Client: The target is a DUF488 domain-containing protein from Paraburkholderia: MTKPAIDIQRVYEPLPENGHHCYLVDRLWPRGLSKEKLANVEWLKEVAPSTELRQWFHKDPEQWTEFRKRYLAELNANPDAWRPLAEAAGNGHITLLYSSHDTERNHAIVLRDYLAKHVKHN

The starting design is an 84-residue minibinder: GPGSPAGRLKALRKYKADVEIDYDLRMEKLQDGHAARMAALSARRKRRQLDRDFQRKRRRMIRDIDRFERRVDRERRRLERLLQ

In silico complex, binder last:
């Protein structure tokens, strides 16, 4: 029995399973995508980095290590925001969707790694 | 120097970031306010009208920020050529 995987991808790429088991983890709805396009996607904006942290990082994206540290602290402080994702990942494969153009330094990477530590399997 | 291509590039990056942060905050307020108004109304006709008005404003904001970003990209490329 293989362990469930948590994948991440940009919301603008073709969605697996027409968006089923996909979770949009951005605070803002993606530019240029209709609700119909993401009809099967669940929008969990409360798990996204706070407005303050998002704006701070946007101002200076080279501060990735500090962003990661602060976002982890936000996740630790608000388990109600991410616990449904951890439960979903324990029950099967899920995909986290994000809008950022930076595929190597974005909050979805931090969230995936965080959730992997909190997933329980039978 | 501040008037050099390198100095102007640095200023352009800061200006771009400031405008995008302001856009982000204003769009977040627009989205949250719309969600609150939609939750407060039960009449289907009024909700459809509010949703159309919201989408019109959202599309305008997106067009404005997209146009801004294209202008910034052109100026960035021009300045980068001067640094070659």
């Amino acid at each position: 029995m293989t362990k469930p995987a948590i994948d991440i991808q940009r919301v603008y790429e073709p969605l697996p399973e027409n968006g089923h088991h996909c979770y949009l983890v951005d605070r803002l709805w993606p530019r240029g995508l209709s609700k119909e396009k993401l009809a099967n996607v669940e929008w969990l904006k409360e798990v996204a980095p706070s407005t303050e942290l998002r704006q701070w990082f946007h101002k200076d994206p080279e501060q990735w290590t500090e962003f990661r540290k602060r976002y982890l602290a936000e996740l630790n402080a608000n388990p109600d925001a991410w616990r449904p994702l951890a439960e979903a990942a324990g029950n099967g494969h899920i995909t986290l969707l994000y809008s950022s153009h930076d595929t190597e330094r974005n909050h979805a990477i931090v969230l995936r790694d965080y959730l992997a530590k909190h997933v329980k399997h039978n | 120097g501040p008037g050099s291509p390198a100095g102007r590039l640095k200023a352009l990056r800061k200006y771009k970031a400031d405008v995008e942060i302001d856009y982000d905050l204003r769009m977040e307020k627009l989205q949250d306010g719309h969600a609150a108004r939609m939750a407060a109304l039960s009449a289907r006709r009024k909700r459809r009208q509010l949703d159309r008005d919201f989408q019109r404003k959202r599309r305008r904001m997106i067009r404005d920020i997209d146009r801004f970003e294209r202008r910034v990209d052109r100026e960035r490329r021009r300045l980068e050529r001067l640094l070659q």

What is the site like?

Consultant: Target helices supply K45, T51, R54, Q55, H58 and K59, and its loops supply R27, L28, W29, P30, R31 and W43. The starting design has no reliable placement on the target. All structures and binding outcomes here are computed, not measured.

Client: The first variant swaps L to D at position 25, in binder helix 1. What happens?

Consultant: With the start unplaced, L25 has no contacts to describe. Predicted binding is far stronger, and this becomes the running best. D25 only grazes target Q55, so direct contact explains little. An acid may suit this positively charged site better than leucine does.

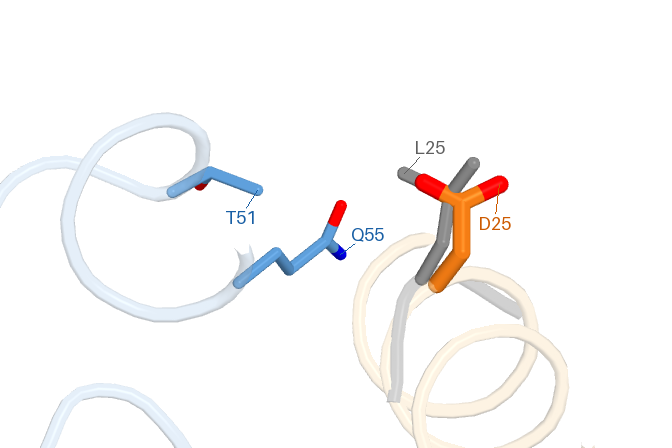
L to D at position 25, with the old side chain gray, the new one orange and target T51 and Q55 blue. Here and below, any dashes link polar atoms that lie close in one sampled model; the text goes by what most predictions agree on, which may be fewer bonds.

Client: What about I to V at position 21 with Y to A at position 23?

Consultant: In helix 1, I21 rests against target Q55, H58 and K59, while Y23 brushes target R31. The pair ranks far worse and has no dependable pose. This variant alone cannot assign the blame to either swap.

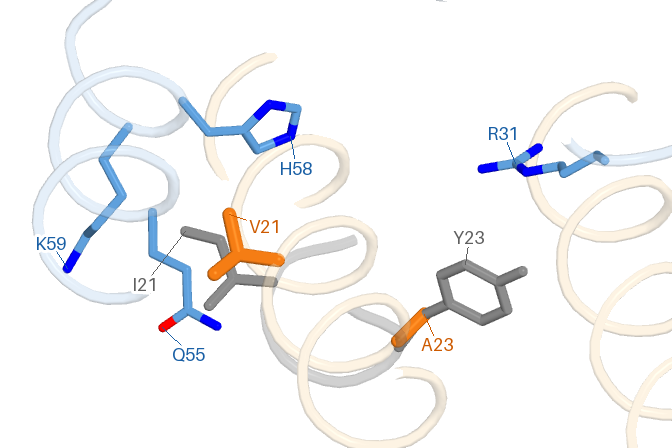
I to V at position 21 and Y to A at position 23, overlaid on the earlier pose, with target R31, Q55, H58 and K59.

Client: And E to W at position 28 with D to W at position 32?

Consultant: Both are in helix 1. E28 forms salt bridges with target R27 and R54, hydrogen-bonds to T51 and lies against R27, L28 and T51. Binder D32 pairs with target R27 and K45. The modelled interface deteriorates sharply, leaving no clear placement. Lost charge pairing and added bulk are both plausible causes.

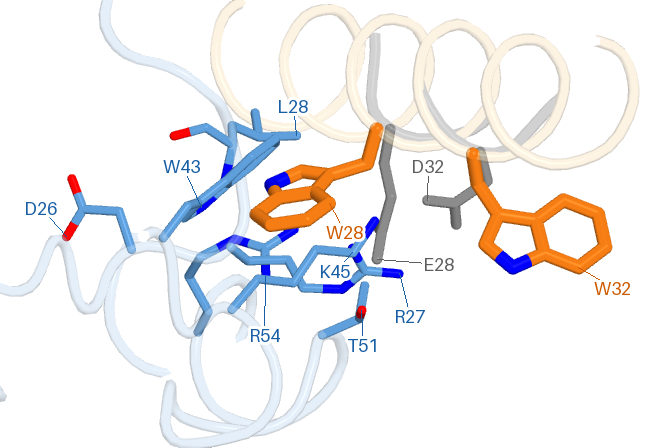
E to W at position 28 and D to W at position 32, overlaid on the earlier pose, near target R27, K45 and R54.

Client: Suppose the only swap is D to T at position 32?

Consultant: D32 has those salt bridges to target R27 and K45. Predicted binding is much weaker, and the pose becomes uncertain. Threonine is small but neutral, which suggests that the charge matters.

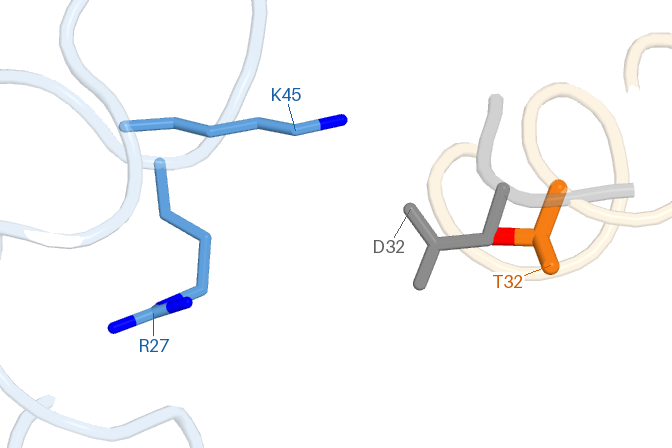
D to T at position 32, with target R27 and K45.

Client: How does I to V at position 21 fare alone?

Consultant: I21 contacts target Q55, H58 and K59. The variant ranks worse than the running best, so isoleucine stays. Valine meets the same residues, and the contacts leave the drop unexplained.

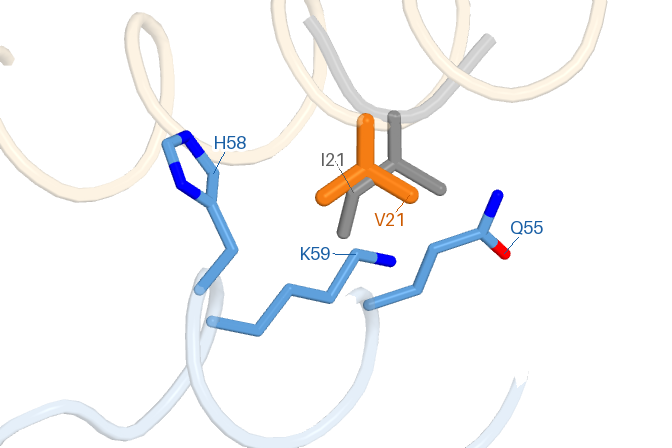
I to V at position 21, with target Q55, H58 and K59.

Client: What does R to K at position 26 do?

Consultant: R26, in helix 1, has no lasting contact with the target. Predicted binding is essentially unchanged, and the swap is not kept. Lysine makes no lasting contact either and preserves the charge, probably why little changes.

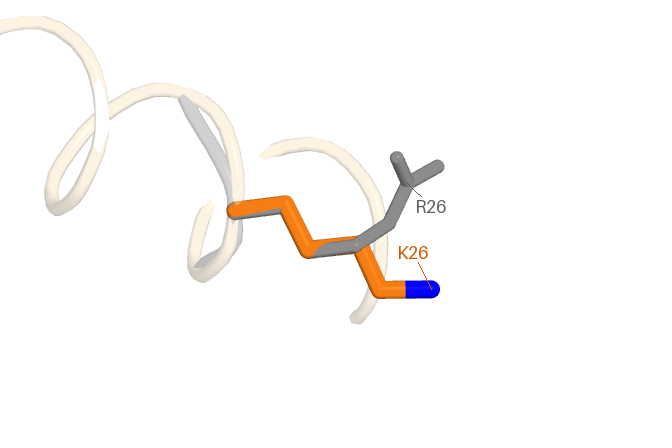
R to K at position 26, with no target residue near enough to draw.

Client: In helix 2, what about E to Y at position 69?

Consultant: E69 forms a salt bridge with target R31. The swap is predicted to weaken binding greatly, and no trustworthy pose remains. Neutral tyrosine presumably cannot replace the acid's attraction to arginine.

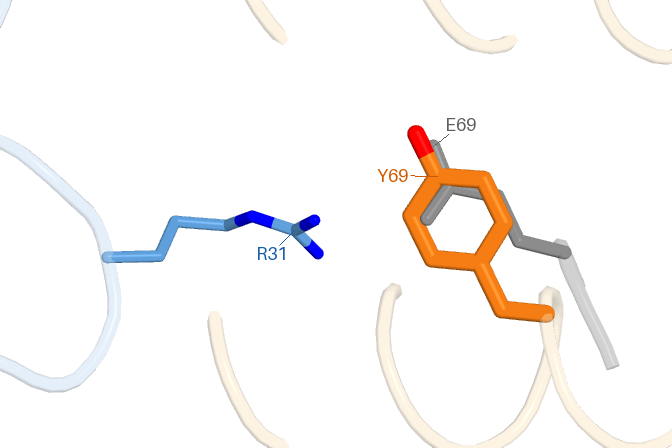
E to Y at position 69, with target R31.

Client: And A to S at position 43 with L to A at position 50?

Consultant: Neither A43, in the binder's loop, nor L50, in helix 2, touches the target consistently. This variant ranks better, so both swaps join D25 in the running best. The new residues make no steady contact either, so the benefit may be indirect, and neither can be credited alone.

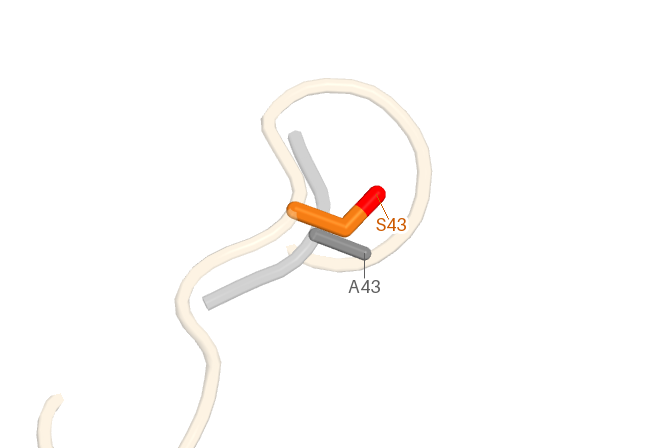
A to S at position 43, with no target residue near enough to draw.

Client: What comes of I to Y at position 65?

Consultant: I65, in helix 2, leans on target R31. Predicted binding is far weaker, with no settled pose. The larger ring may not fit beside that arginine.

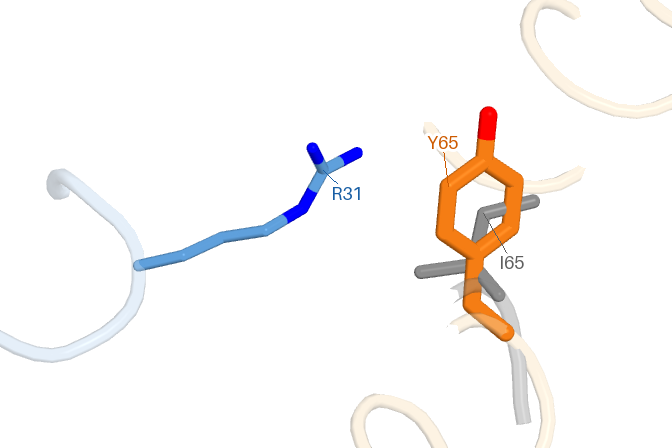
I to Y at position 65, with target R31.

Client: How about E to K at position 28?

Consultant: E28 bridges target R27 and R54 and hydrogen-bonds to T51. The variant ranks far worse and cannot be placed reliably. Lysine reverses the charge, so both arginines probably repel it.

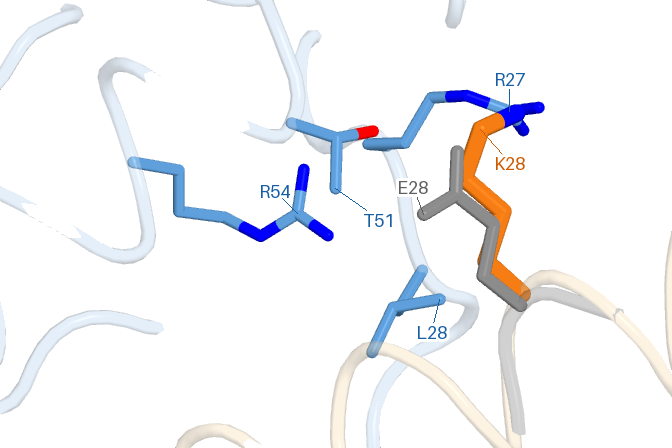
E to K at position 28, overlaid on the earlier pose, with target R27, L28, T51 and R54.

Client: And D to W at position 24?

Consultant: From helix 1, D24 makes a salt bridge with target R54, hydrogen-bonds to Q55 and touches L28. The modelled interface deteriorates badly. Tryptophan lies against target L28, R54 and H58, but both polar links vanish, and binder E28 loses its packing against target T51. Bulk apparently cannot substitute for those interactions.

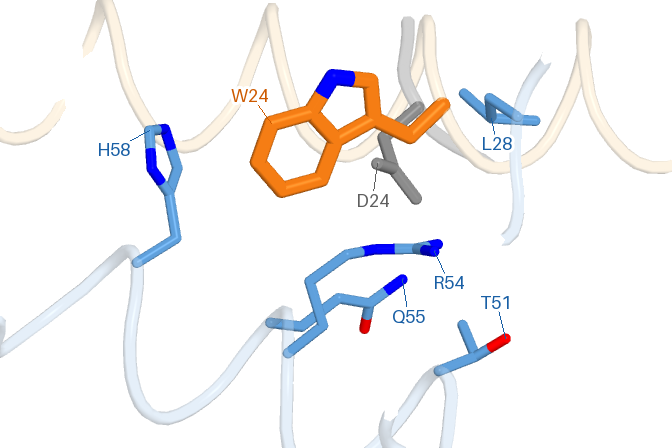
D to W at position 24, with target L28, T51, R54, Q55 and H58.

Client: What does I to V at position 21 do now that the binder carries S43 and A50?

Consultant: I21 still sits against target Q55, H58 and K59. This time the swap is predicted to strengthen binding, and V21 enters the running best. Valine keeps those partners, while binder Q31 gains a hydrogen bond to the backbone of target R27 and contact with W43. A subtle repositioning may be responsible, though the contacts at position 21 do not explain why the same swap ranks worse in the earlier background.

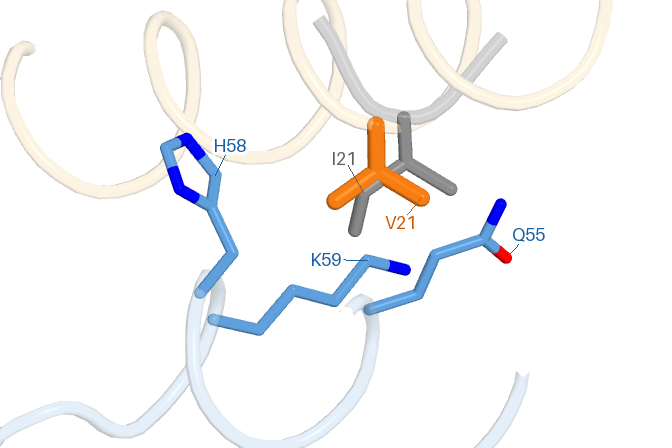
I to V at position 21, with target Q55, H58 and K59.

Client: What about A to I at position 17?

Consultant: A17, in helix 1, just reaches target H58 and K59. Predicted binding is weaker. Isoleucine presses against target K59, and binder D18 loses its salt bridge to that lysine, which looks like a poor trade.

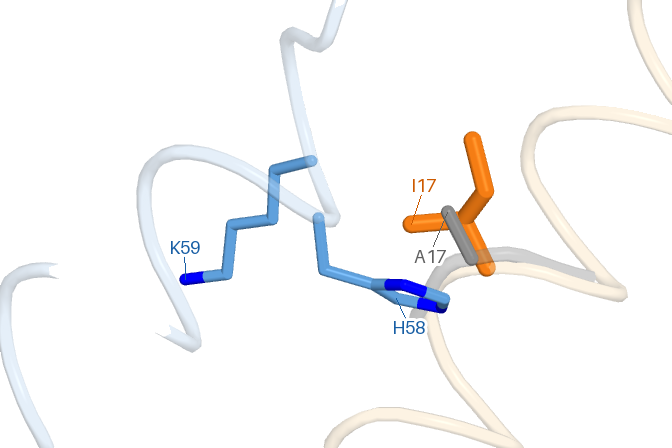
A to I at position 17, with target H58 and K59.

Client: Take E to D at position 28 with E to F at position 69. What follows?

Consultant: Binder E28 pairs with target R27 and R54, and binder E69 with target R31. The variant ranks far worse, without a credible pose. Aspartate shortens the reach and phenylalanine removes a charge. Given the tyrosine result, the swap at position 69 could suffice, so aspartate's own effect is unknown.

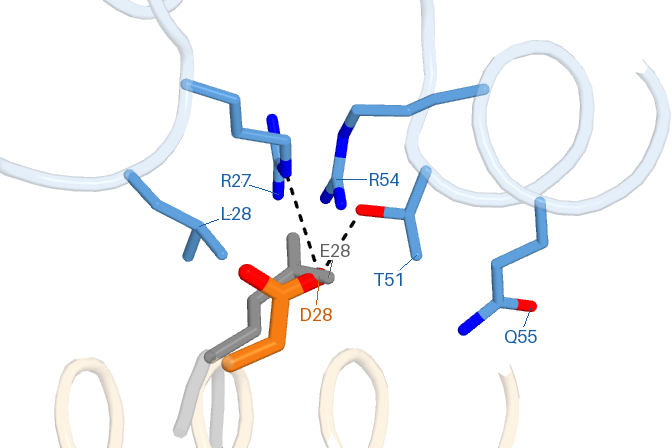
E to D at position 28, with target R27, L28, T51, R54 and Q55.

Client: And V to Q at position 21 with E to Q at position 28?

Consultant: V21 touches target Q55, H58 and K59, while binder E28 holds target R27 and R54. Predicted binding is much weaker, and the placement is unresolved. Losing the charge at position 28 is a likely contributor, but the swaps cannot be separated.

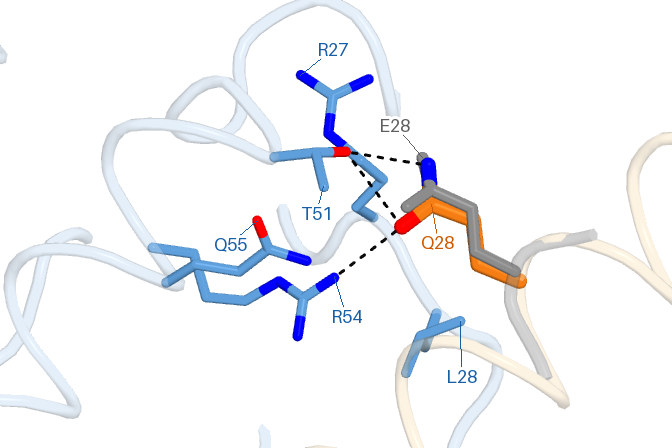
E to Q at position 28, with target R27, L28, T51, R54 and Q55.

Client: What happens with Q to I at position 31?

Consultant: Binder Q31, in helix 1, hydrogen-bonds to the target backbone at R27 and W29 and nestles against L28 and W43. The modelled interface deteriorates severely, and no firm pose emerges. Isoleucine's side chain cannot form those hydrogen bonds, which probably accounts for the loss.

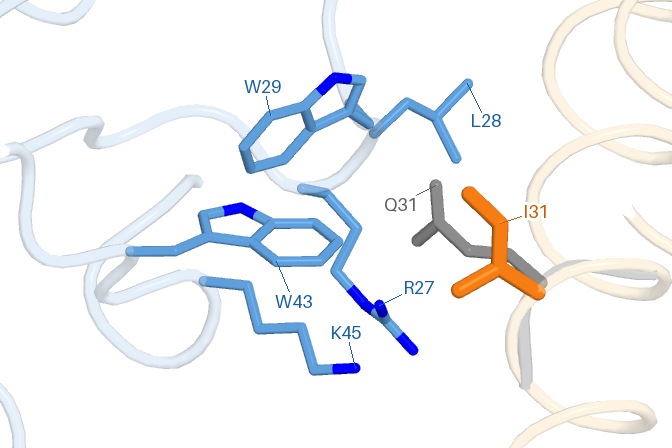
Q to I at position 31, overlaid on the earlier pose, with target R27, L28, W29 and W43.

Client: Which design is best overall?

Consultant: It combines L to D at position 25, A to S at position 43, L to A at position 50 and I to V at position 21. It ranks far better than the start, and its interface is predicted with confidence.

Its sequence is: GPGSPAGRLKALRKYKADVEVDYDDRMEKLQDGHAARMAALSSRRKRRQADRDFQRKRRRMIRDIDRFERRVDRERRRLERLLQ

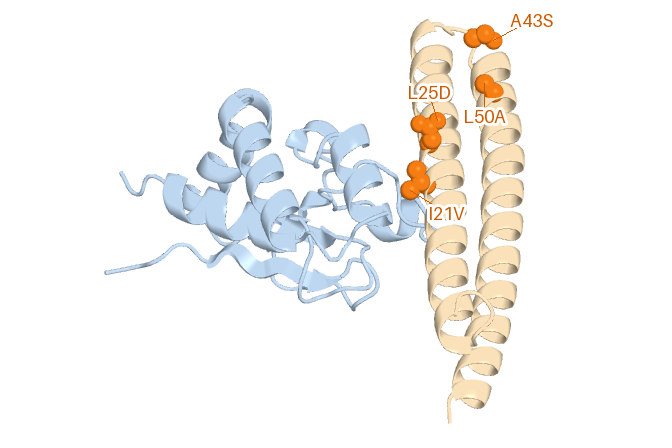
The final complex, with the target pale blue, the binder pale orange and side chains that differ from the start as orange spheres.

Client: So what does this target want from a binder?

Consultant: The predictions favor acids facing its basic residues. On binder helix 1, D18 pairs with target K59, D24 with R54, E28 with R27 and R54, and D32 with R27. On helix 2, D66 and E69 pair with target R31, while binder I62 and I65 lie against it. Aspartate is also favored over leucine at position 25, despite scant contact.

Hydrogen bonds and modest packing complete the modelled interface. Binder Q31 and R58 bond to the target's loop backbone, binder E20 bonds to target H58, and binder M27 rests on target L28. Position 21 suits a compact hydrophobic residue, with valine or isoleucine preferred depending on the background.

The predictions argue against removing or reversing the interface acids' charges, replacing the amide at position 31 with a hydrophobic group, and adding bulk at positions 17 and 65.